How a nanobody engages a YceI family protein, one change at a time

The target is a YceI family protein from Solirubrobacterales, and the binder is a nanobody, a single antibody domain that reaches its target mainly through three loops, CDR1 to CDR3. Structures and binding outcomes alike are predictions computed from modelled complexes of the two proteins; nothing here is measured.

Target sequence: MSQNFGPDNASLTIRTGRTGGAAKAGHDLVIEVESWQATLDPEAQPALTLTADARSLRVLDGHGGIKSLSEGDKTDIKKTIDKEVLKGCDIEFRSSDVQETPGGLSVRGELTLNGKQSPVTFDLATAEGGRVHGSATVTQSAFGMKPYSALFGALKVADDVEVAIDTKAG
Starting nanobody: QVQLVETGGGLVQPGGSLKLSCAASGSISSINVTGWYRQAPGKQRELVATMFSTGYVYSEDSVKGRFTISRDNAKNTVYLQMNSLKPEDTAVYYCNAGGLYGHSPDYWGQGTQVTVSS

Structure prediction before any mutation:
Amino acid sequence: MSQNFGPDNASLTIRTGRTGGAAKAGHDLVIEVESWQATLDPEAQPALTLTADARSLRVLDGHGGIKSLSEGDKTDIKKTIDKEVLKGCDIEFRSSDVQETPGGLSVRGELTLNGKQSPVTFDLATAEGGRVHGSATVTQSAFGMKPYSALFGALKVADDVEVAIDTKAG
Amino acid sequence: QVQLVETGGGLVQPGGSLKLSCAASGSISSINVTGWYRQAPGKQRELVATMFSTGYVYSEDSVKGRFTISRDNAKNTVYLQMNSLKPEDTAVYYCNAGGLYGHSPDYWGQGTQVTVSS
């Protein structure tokens, strides 16, 4: 049967890391995607699709750093994401192969990001009531993106970011 | 608008010391990151040392232990004490004050020449 997911019944989050000699001063970020939709229909081709609004990211929290992430910092990060990192690009995933596993589904497909396409493979754990959760690693350089850097390269966002989907408790 | 002016550069022999000063025309106490950068002839500008608003300091490995960044908020001045100078430290040294996350104001001085030569 077809299932639809979006902000009303699930969360879509991005977790970033940091690298570089000054990494202690930066933050690992937790970012929520506020406008997105996904459809899972095992009888359809593609069986799983997702689209997201690149300008709908909101910084929830930051971990680490030499001080707490301020509301002003979150505003600056949001502007940087919108103007320098994503720039309102189309974000779409379309599965090419979805197979049942003991714990749920194994998914292979193509992610469109920054005007480029690259394969992504991940697992979805499934449970009763249409509940799902899973995560995928998205490598920024695979899409021609350069991870954001500060302090002339001494502080960088890690190239790999984690993207997770989780249904909300019902 | 904040203006930054560097002073204290000059000619010094290897092993010598210099203290650079960066005077700001306004308060820099609320600016997240202040620091020193350098550019040698024919090379790209590089980070030397930074001080964060909390007092945390980061220095590049090539100067760690030899250079010390400090600041005096009452005078709106950032300093770089340079000891055990080497010919490879020869460069124009620039002061910077700005934010970490992109869209904060970003101010640069015009630079001061440091030459280490026997």

Residues are numbered in sequence along each chain. In the starting model, the binder's CDR2 lies over a target loop: F52 and Y56 cover A25 and I66, T54 rests on K67, and Y58 sits against G21, A22 and A154. CDR3 reaches further. Its L100 meets the target's L151 and L155, while Y101 nestles among L69, D73 and I77, with a side-chain hydrogen bond to H27 and a backbone one to T80. G102 makes a backbone hydrogen bond to Y148, H103 lies against K79 and T80, and S104 hydrogen-bonds to D76. Framework residues Y37, R45 and W108 rest on F152. Below, "the template" is the best design so far, and a variant replaces it only when predicted to bind better.

Q: Would the L100K+Y101R variant be preferred over the template for engaging the target?

A: No, the template is predicted to bind better. Both changes fall in CDR3. In the template, L100 covers the target's L151 and L155, and Y101 fills the space between L69, D73 and I77. The model does not place the variant reliably, so there are no new contacts to read. A likely factor is that lysine brings a charge to the greasy L151 and L155, though the two changes cannot be separated.

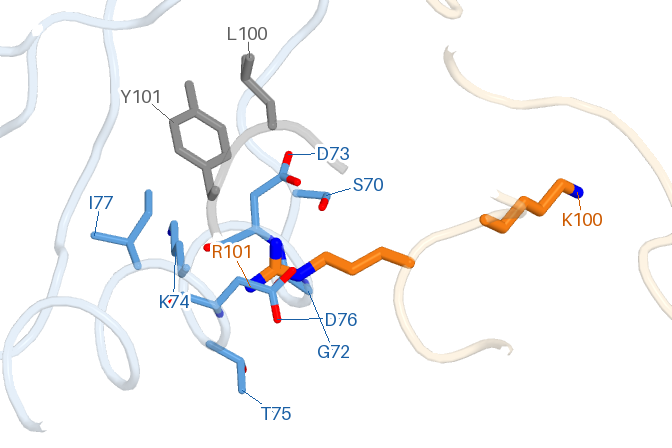
L100K+Y101R laid onto the earlier design's pose, with the old side chains in gray, the new ones in orange and target residues including D73, D76 and I77 in blue. The close-ups each come from a single predicted structure, whose polar contacts are dashed; the text follows the consensus of the predictions, so the two can differ.

Q: Say whether G102R hurts or helps the binder's binding to the target.

A: Neither; the prediction is about level with the template, which stays. G102 sits in CDR3 and offers the target only a backbone hydrogen bond to Y148. With arginine, that bond goes, as does the neighboring Y101's backbone bond to T80. The long new side chain only grazes the target's D76, T80 and Y148. Losses like these might suggest a decline, so the contacts do not explain the tie.

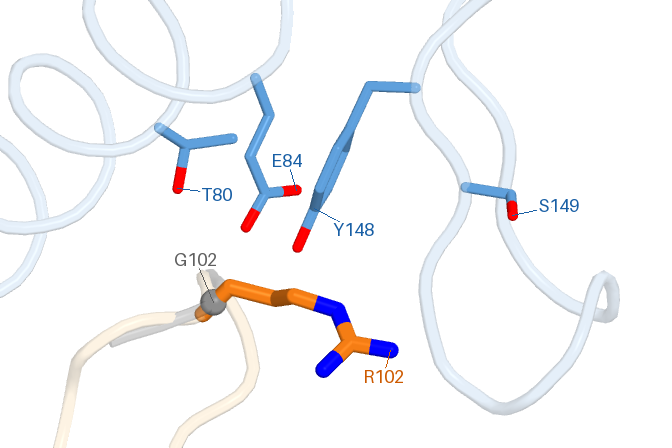
G102R in close-up, with the target's T80, E84, Y148 and S149.

Q: Should I expect Y58H+Y101K to boost binding?

A: No, expect a large decline, according to the prediction. Y58, at the end of CDR2, lies against the target's G21, A22 and A154, while Y101 in CDR3 is surrounded by L69, D73 and I77. The variant has no dependable modelled position, so what replaces these contacts is unknown. Lysine lacks tyrosine's aromatic ring, which may leave L69 and I77 poorly covered. How much each change contributes stays open.

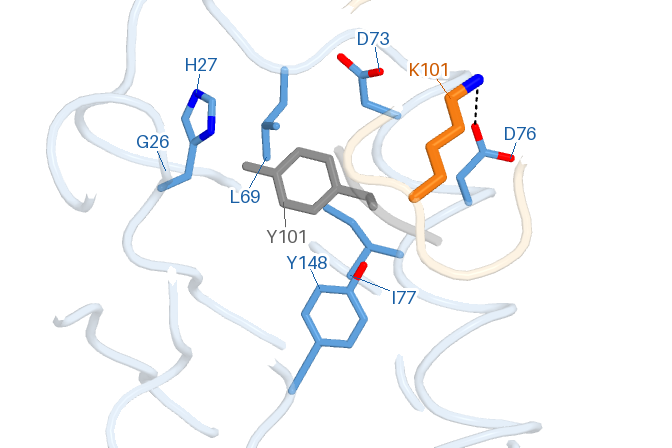
Y101K in close-up, with target residues including H27, L69, D73 and I77.

Q: For my report I need a short answer, if you would be so kind: what is the expected effect of Y58F+L100R on binding?

A: It is expected to diminish binding, and by a wide margin. Y58F keeps an aromatic ring facing the target's G21, A22 and A154 but drops the hydroxyl. L100R swaps a greasy side chain for a charged one beside L151 and L155. That second exchange looks the less suitable, since nonpolar neighbors offer a charge little. This is only an inference: the model gives no trustworthy pose, and the changes are tried together.

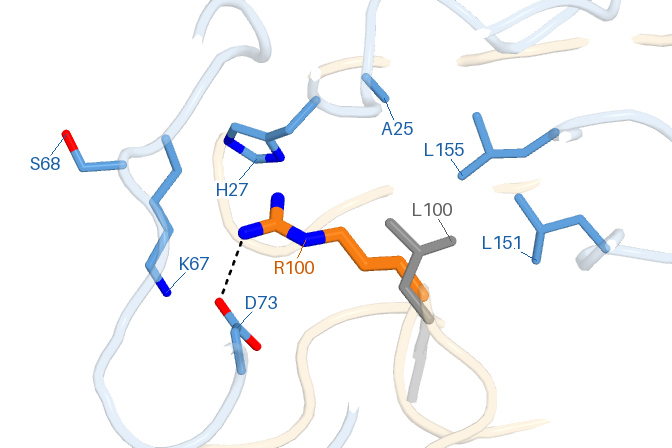
L100R in close-up, with target residues including K67, D73, L151 and L155.

Q: Would the Y58G variant be preferred over the template for engaging the target?

A: No, the template is predicted to be the better binder. This change stands alone, so the result belongs to position 58. There, the template's tyrosine rests on the target's G21, A22 and A154. Glycine has no side chain to do the same, which probably accounts for the loss. The variant's own pose is too uncertain to show how the loop responds.

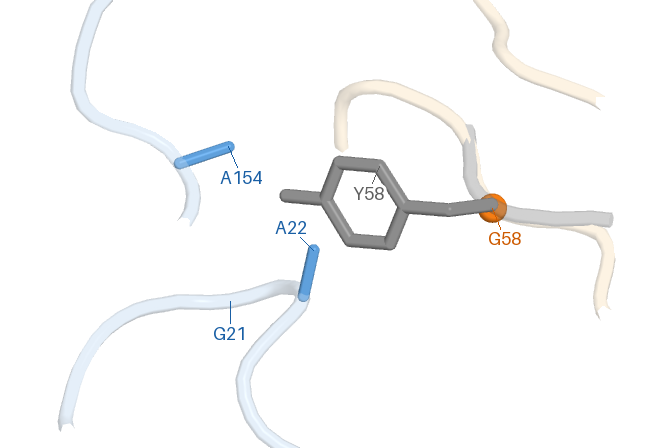
Y58G laid onto the earlier design's pose, with the target's G21, A22 and A154.

Q: Say whether F52V+L100M hurts or helps the binder's binding to the target.

A: It hurts, by prediction. F52 in CDR2 covers the target's A25 and I66, and L100 in CDR3 covers L151 and L155. Both replacements are still nonpolar, so polarity is not the issue. Valine is much smaller than phenylalanine and may cover less of A25 and I66. With no reliable pose for the variant, and two changes at once, that remains a suggestion.

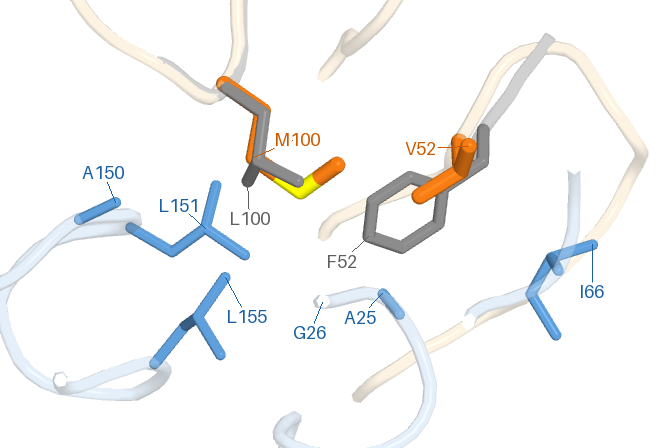
F52V+L100M in close-up, with target residues including A25, I66, L151 and L155.

Q: Should I expect T54G+G102L to boost binding?

A: Yes, a boost is likely, according to the prediction, and both changes join the template. At 54, in CDR2, glycine gives up threonine's contact with the target's K67 and only brushes I66 and K67. At 102, in CDR3, leucine supplies a side chain where there was none, and it lies along D76 and K79. The backbone bond from 102 to Y148 disappears, as does S104's bond to D76. Elsewhere, H103 leaves K79 but now hydrogen-bonds to Y148 and rests on it, and V33 in CDR1 reaches L151. The added contacts around CDR3 may outweigh the losses, but the pair is not tested apart.

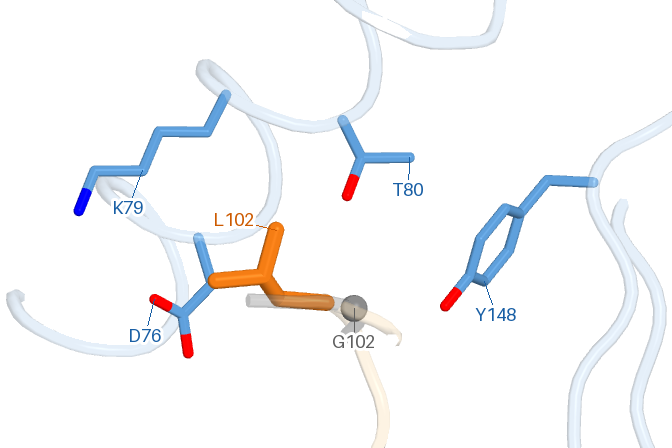
G102L in close-up, with the target's D76, K79, T80 and Y148.

Q: For my report I need a short answer, if you would be so kind: what is the expected effect of H103A on binding?

A: It is expected to diminish binding. In the template, the side chain of H103, in CDR3, hydrogen-bonds to the target's E84 and Y148 and to the backbone of S149. Alanine is small and nonpolar and can make none of those bonds; it keeps only a backbone hydrogen bond to T80 and some contact there. V33 also loses L151, and L100 its backbone bond to Y148. Losing the polar side chain is the probable cause, as nothing else is changed.

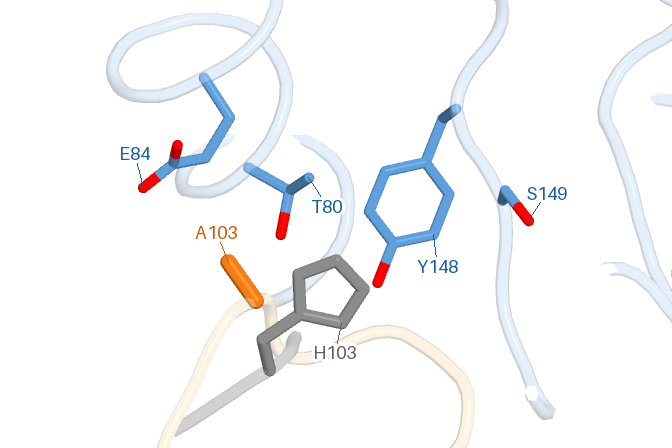
H103A in close-up, with the target's T80, E84, Y148 and S149.

Q: Would the T50P+G54N variant be preferred over the template for engaging the target?

A: No, the template is predicted to bind far better. Both positions are in CDR2, and neither does much in the template: T50 just reaches the target's L151, and G54 skims I66 and K67. So little contact is at stake that the contacts do not explain so large a drop. The variant has no reliable pose, and neither change can be singled out.

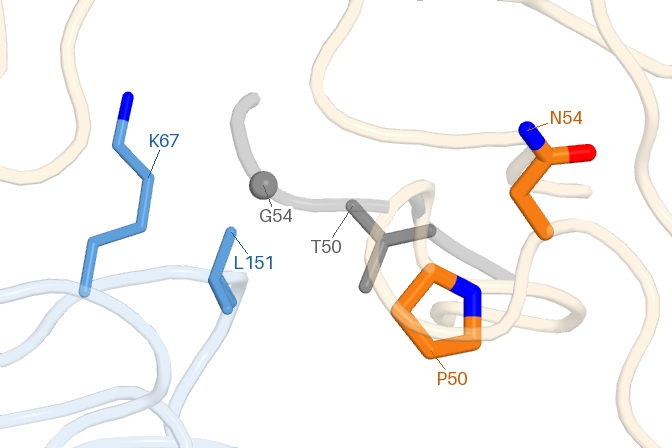
T50P+G54N laid onto the earlier design's pose, with the target's K67 and L151.

Q: Say whether Y56P+L102F hurts or helps the binder's binding to the target.

A: It hurts, and the predicted loss is large. Y56 in CDR2 lies over the target's K24, A25 and I66, and L102 in CDR3 lies along D76 and K79. Proline is smaller than tyrosine and has no polar side-chain group, so it may have little to offer at 56. Phenylalanine at 102 is bulkier than leucine. The model cannot settle the variant's position, so the blame cannot be divided.

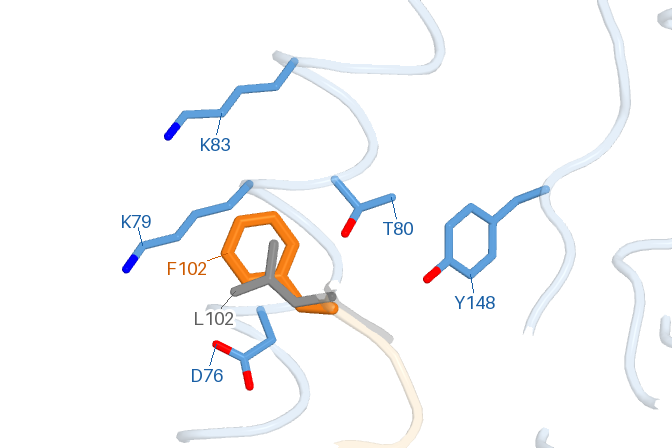
L102F in close-up, with target residues including D76, K79, T80 and Y148.

Q: Should I expect N32D+Y101H to boost binding?

A: No, expect a decline, according to the prediction. Histidine at 101 finds a hydrogen bond to the target's D73 and touches D76, but it gives up tyrosine's contacts with H27, L69 and I77 and the backbone bond to T80. Its smaller ring probably fills this part of the site less well. In CDR1, residue 32 matters little to the contacts, shifting from a light touch on D73 to one on K67. L102 also loses its hold on D76 and K79. The two changes remain unseparated.

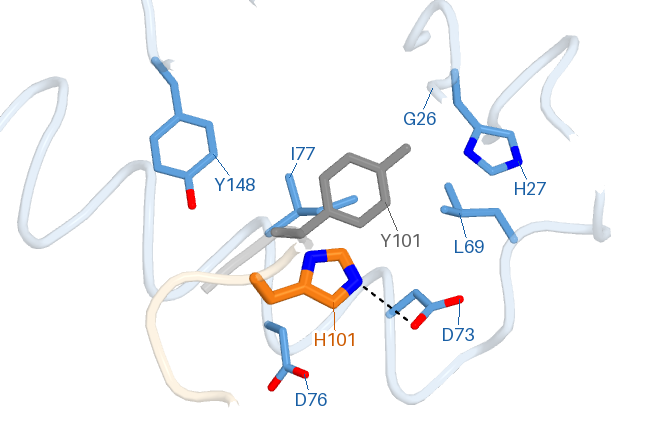
Y101H in close-up, with target residues including H27, L69, D73 and D76.

Q: For my report I need a short answer, if you would be so kind: what is the expected effect of G99N on binding?

A: It is expected to enhance binding, and the change joins the template. G99, at the start of CDR3, has no lasting contact with the target. Asparagine there hydrogen-bonds to D76, a fitting partner for a polar, uncharged side chain. Y101 gives up its hydrogen bonds at H27 but now also rests on D76, and H103 trades its bond to Y148 for contact with E84. The new bond is a reasonable explanation, since this change is made alone.

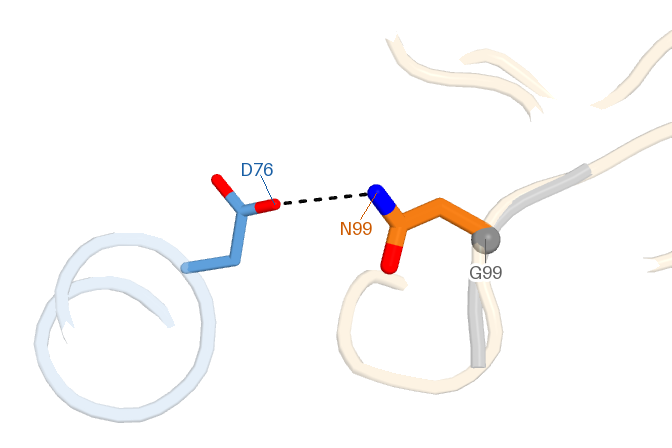
G99N in close-up, with the target's D76.

Q: Would the L102N variant be preferred over the template for engaging the target?

A: No; neither is predicted to bind better, and the template stays. In it, L102 touches the target's D76 and makes a backbone hydrogen bond to Y148. Asparagine loses the first contact and keeps the second. That surviving bond, which does not rely on the side chain, may be why so little changes.

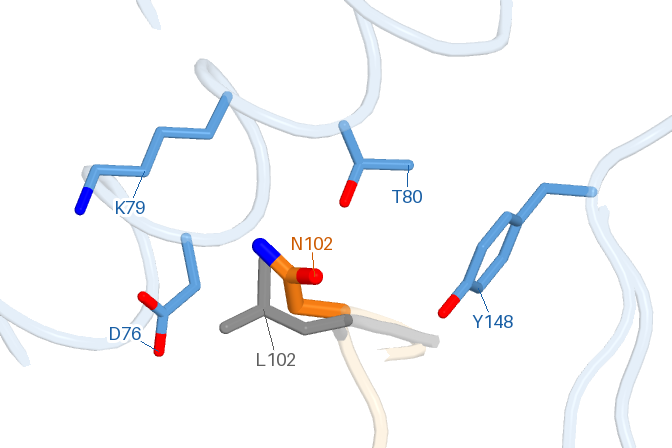
L102N in close-up, with the target's D76, K79, T80 and Y148.

Q: Say whether S53E+Y56D hurts or helps the binder's binding to the target.

A: It helps, by prediction, and both changes join the template. At 53, in CDR2, serine scarcely meets the target's K67, whereas glutamate forms a salt bridge with it, despite sitting near the like-charged D73. At 56, aspartate loses tyrosine's contact with K24 but still touches A25 and I66, and its side chain hydrogen-bonds to the backbone of I66. T50 gains contact with L151, while R45 lets go of F152. Opposite charges meeting at K67 probably help, though the pair is not split.

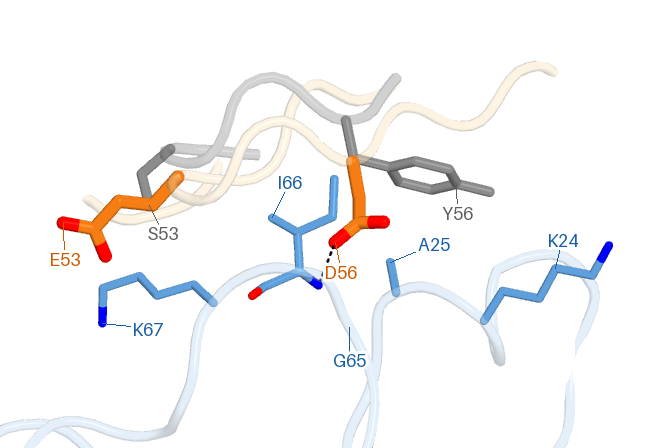
S53E+Y56D in close-up, with the target's K24, A25, G65, I66 and K67.

Q: Should I expect G55N+Y101R to boost binding?

A: No, expect a large decline, according to the prediction. Arginine at 101 does form a salt bridge with the target's D73 and still lies against I77, but it loses L69, D76 and the backbone bond to Y148. One charge pair may not make up for the lost aromatic ring. In CDR2, asparagine at 55 finds no lasting contact, and nearby D56 loses A25 and its bond to I66. Either change could be responsible.

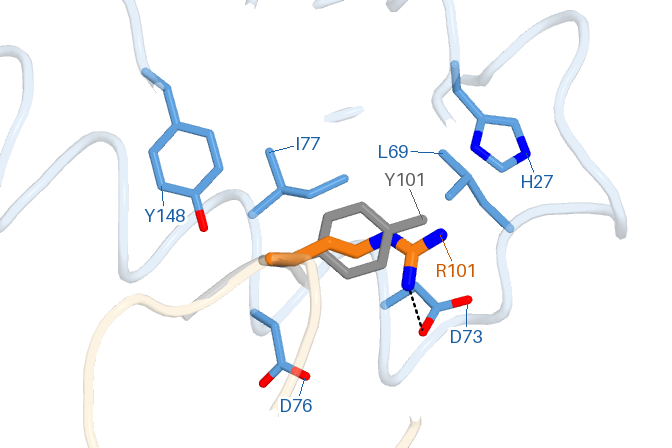
Y101R in close-up, with target residues including H27, L69, D73 and I77.

The best design overall is therefore the last template, which carries S53E, T54G, Y56D, G99N and G102L. It is predicted to bind far better than the starting nanobody.

Final nanobody: QVQLVETGGGLVQPGGSLKLSCAASGSISSINVTGWYRQAPGKQRELVATMFEGGDVYSEDSVKGRFTISRDNAKNTVYLQMNSLKPEDTAVYYCNAGNLYLHSPDYWGQGTQVTVSS

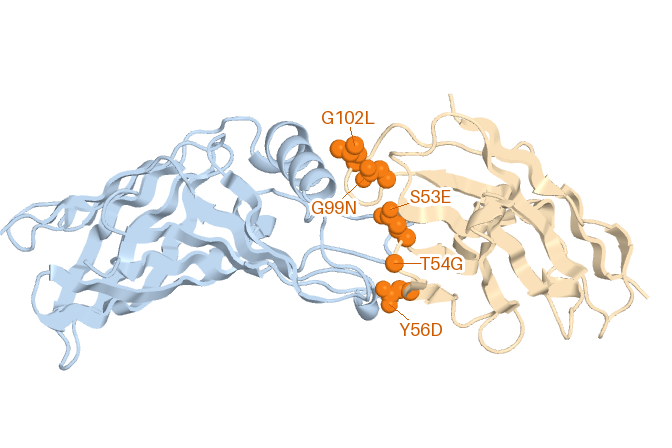
The whole final complex, target in pale blue and binder in pale orange, with the side chains that differ from the start as orange spheres.

Q: What does this target want from a binder?

A: The predictions favor a mix of greasy, aromatic and polar side chains, each in its place. At 100, leucine suits L151 and L155; lysine, arginine and methionine all appear in weaker variants, though never alone. At 101, tyrosine fits among L69, D73, D76 and I77, and every variant replacing it with lysine, arginine or histidine does worse, again always with a companion change. At 58, a side chain resting on G21, A22 and A154 matters, as glycine alone shows. Phenylalanine at 52 covers A25 and, in the final model, L151.

Polar groups pay off where they meet a partner. Asparagine at 99 reaches D76, and histidine at 103 bonds to E84 and the backbone of S149; each is supported by a change made alone. Glutamate at 53 pairs with K67 and aspartate at 56 bonds to the backbone of I66, but those two are tested only together. Position 102 is more forgiving: leucine arrives in a better design, and asparagine then does about as well.

The predictions advise against trading the tyrosine at 101 for a charge, even with D73 close by, and against removing the side chains at 58 or 103. Proline at 50 or 56 is also a poor bet, though each is tried only alongside another change.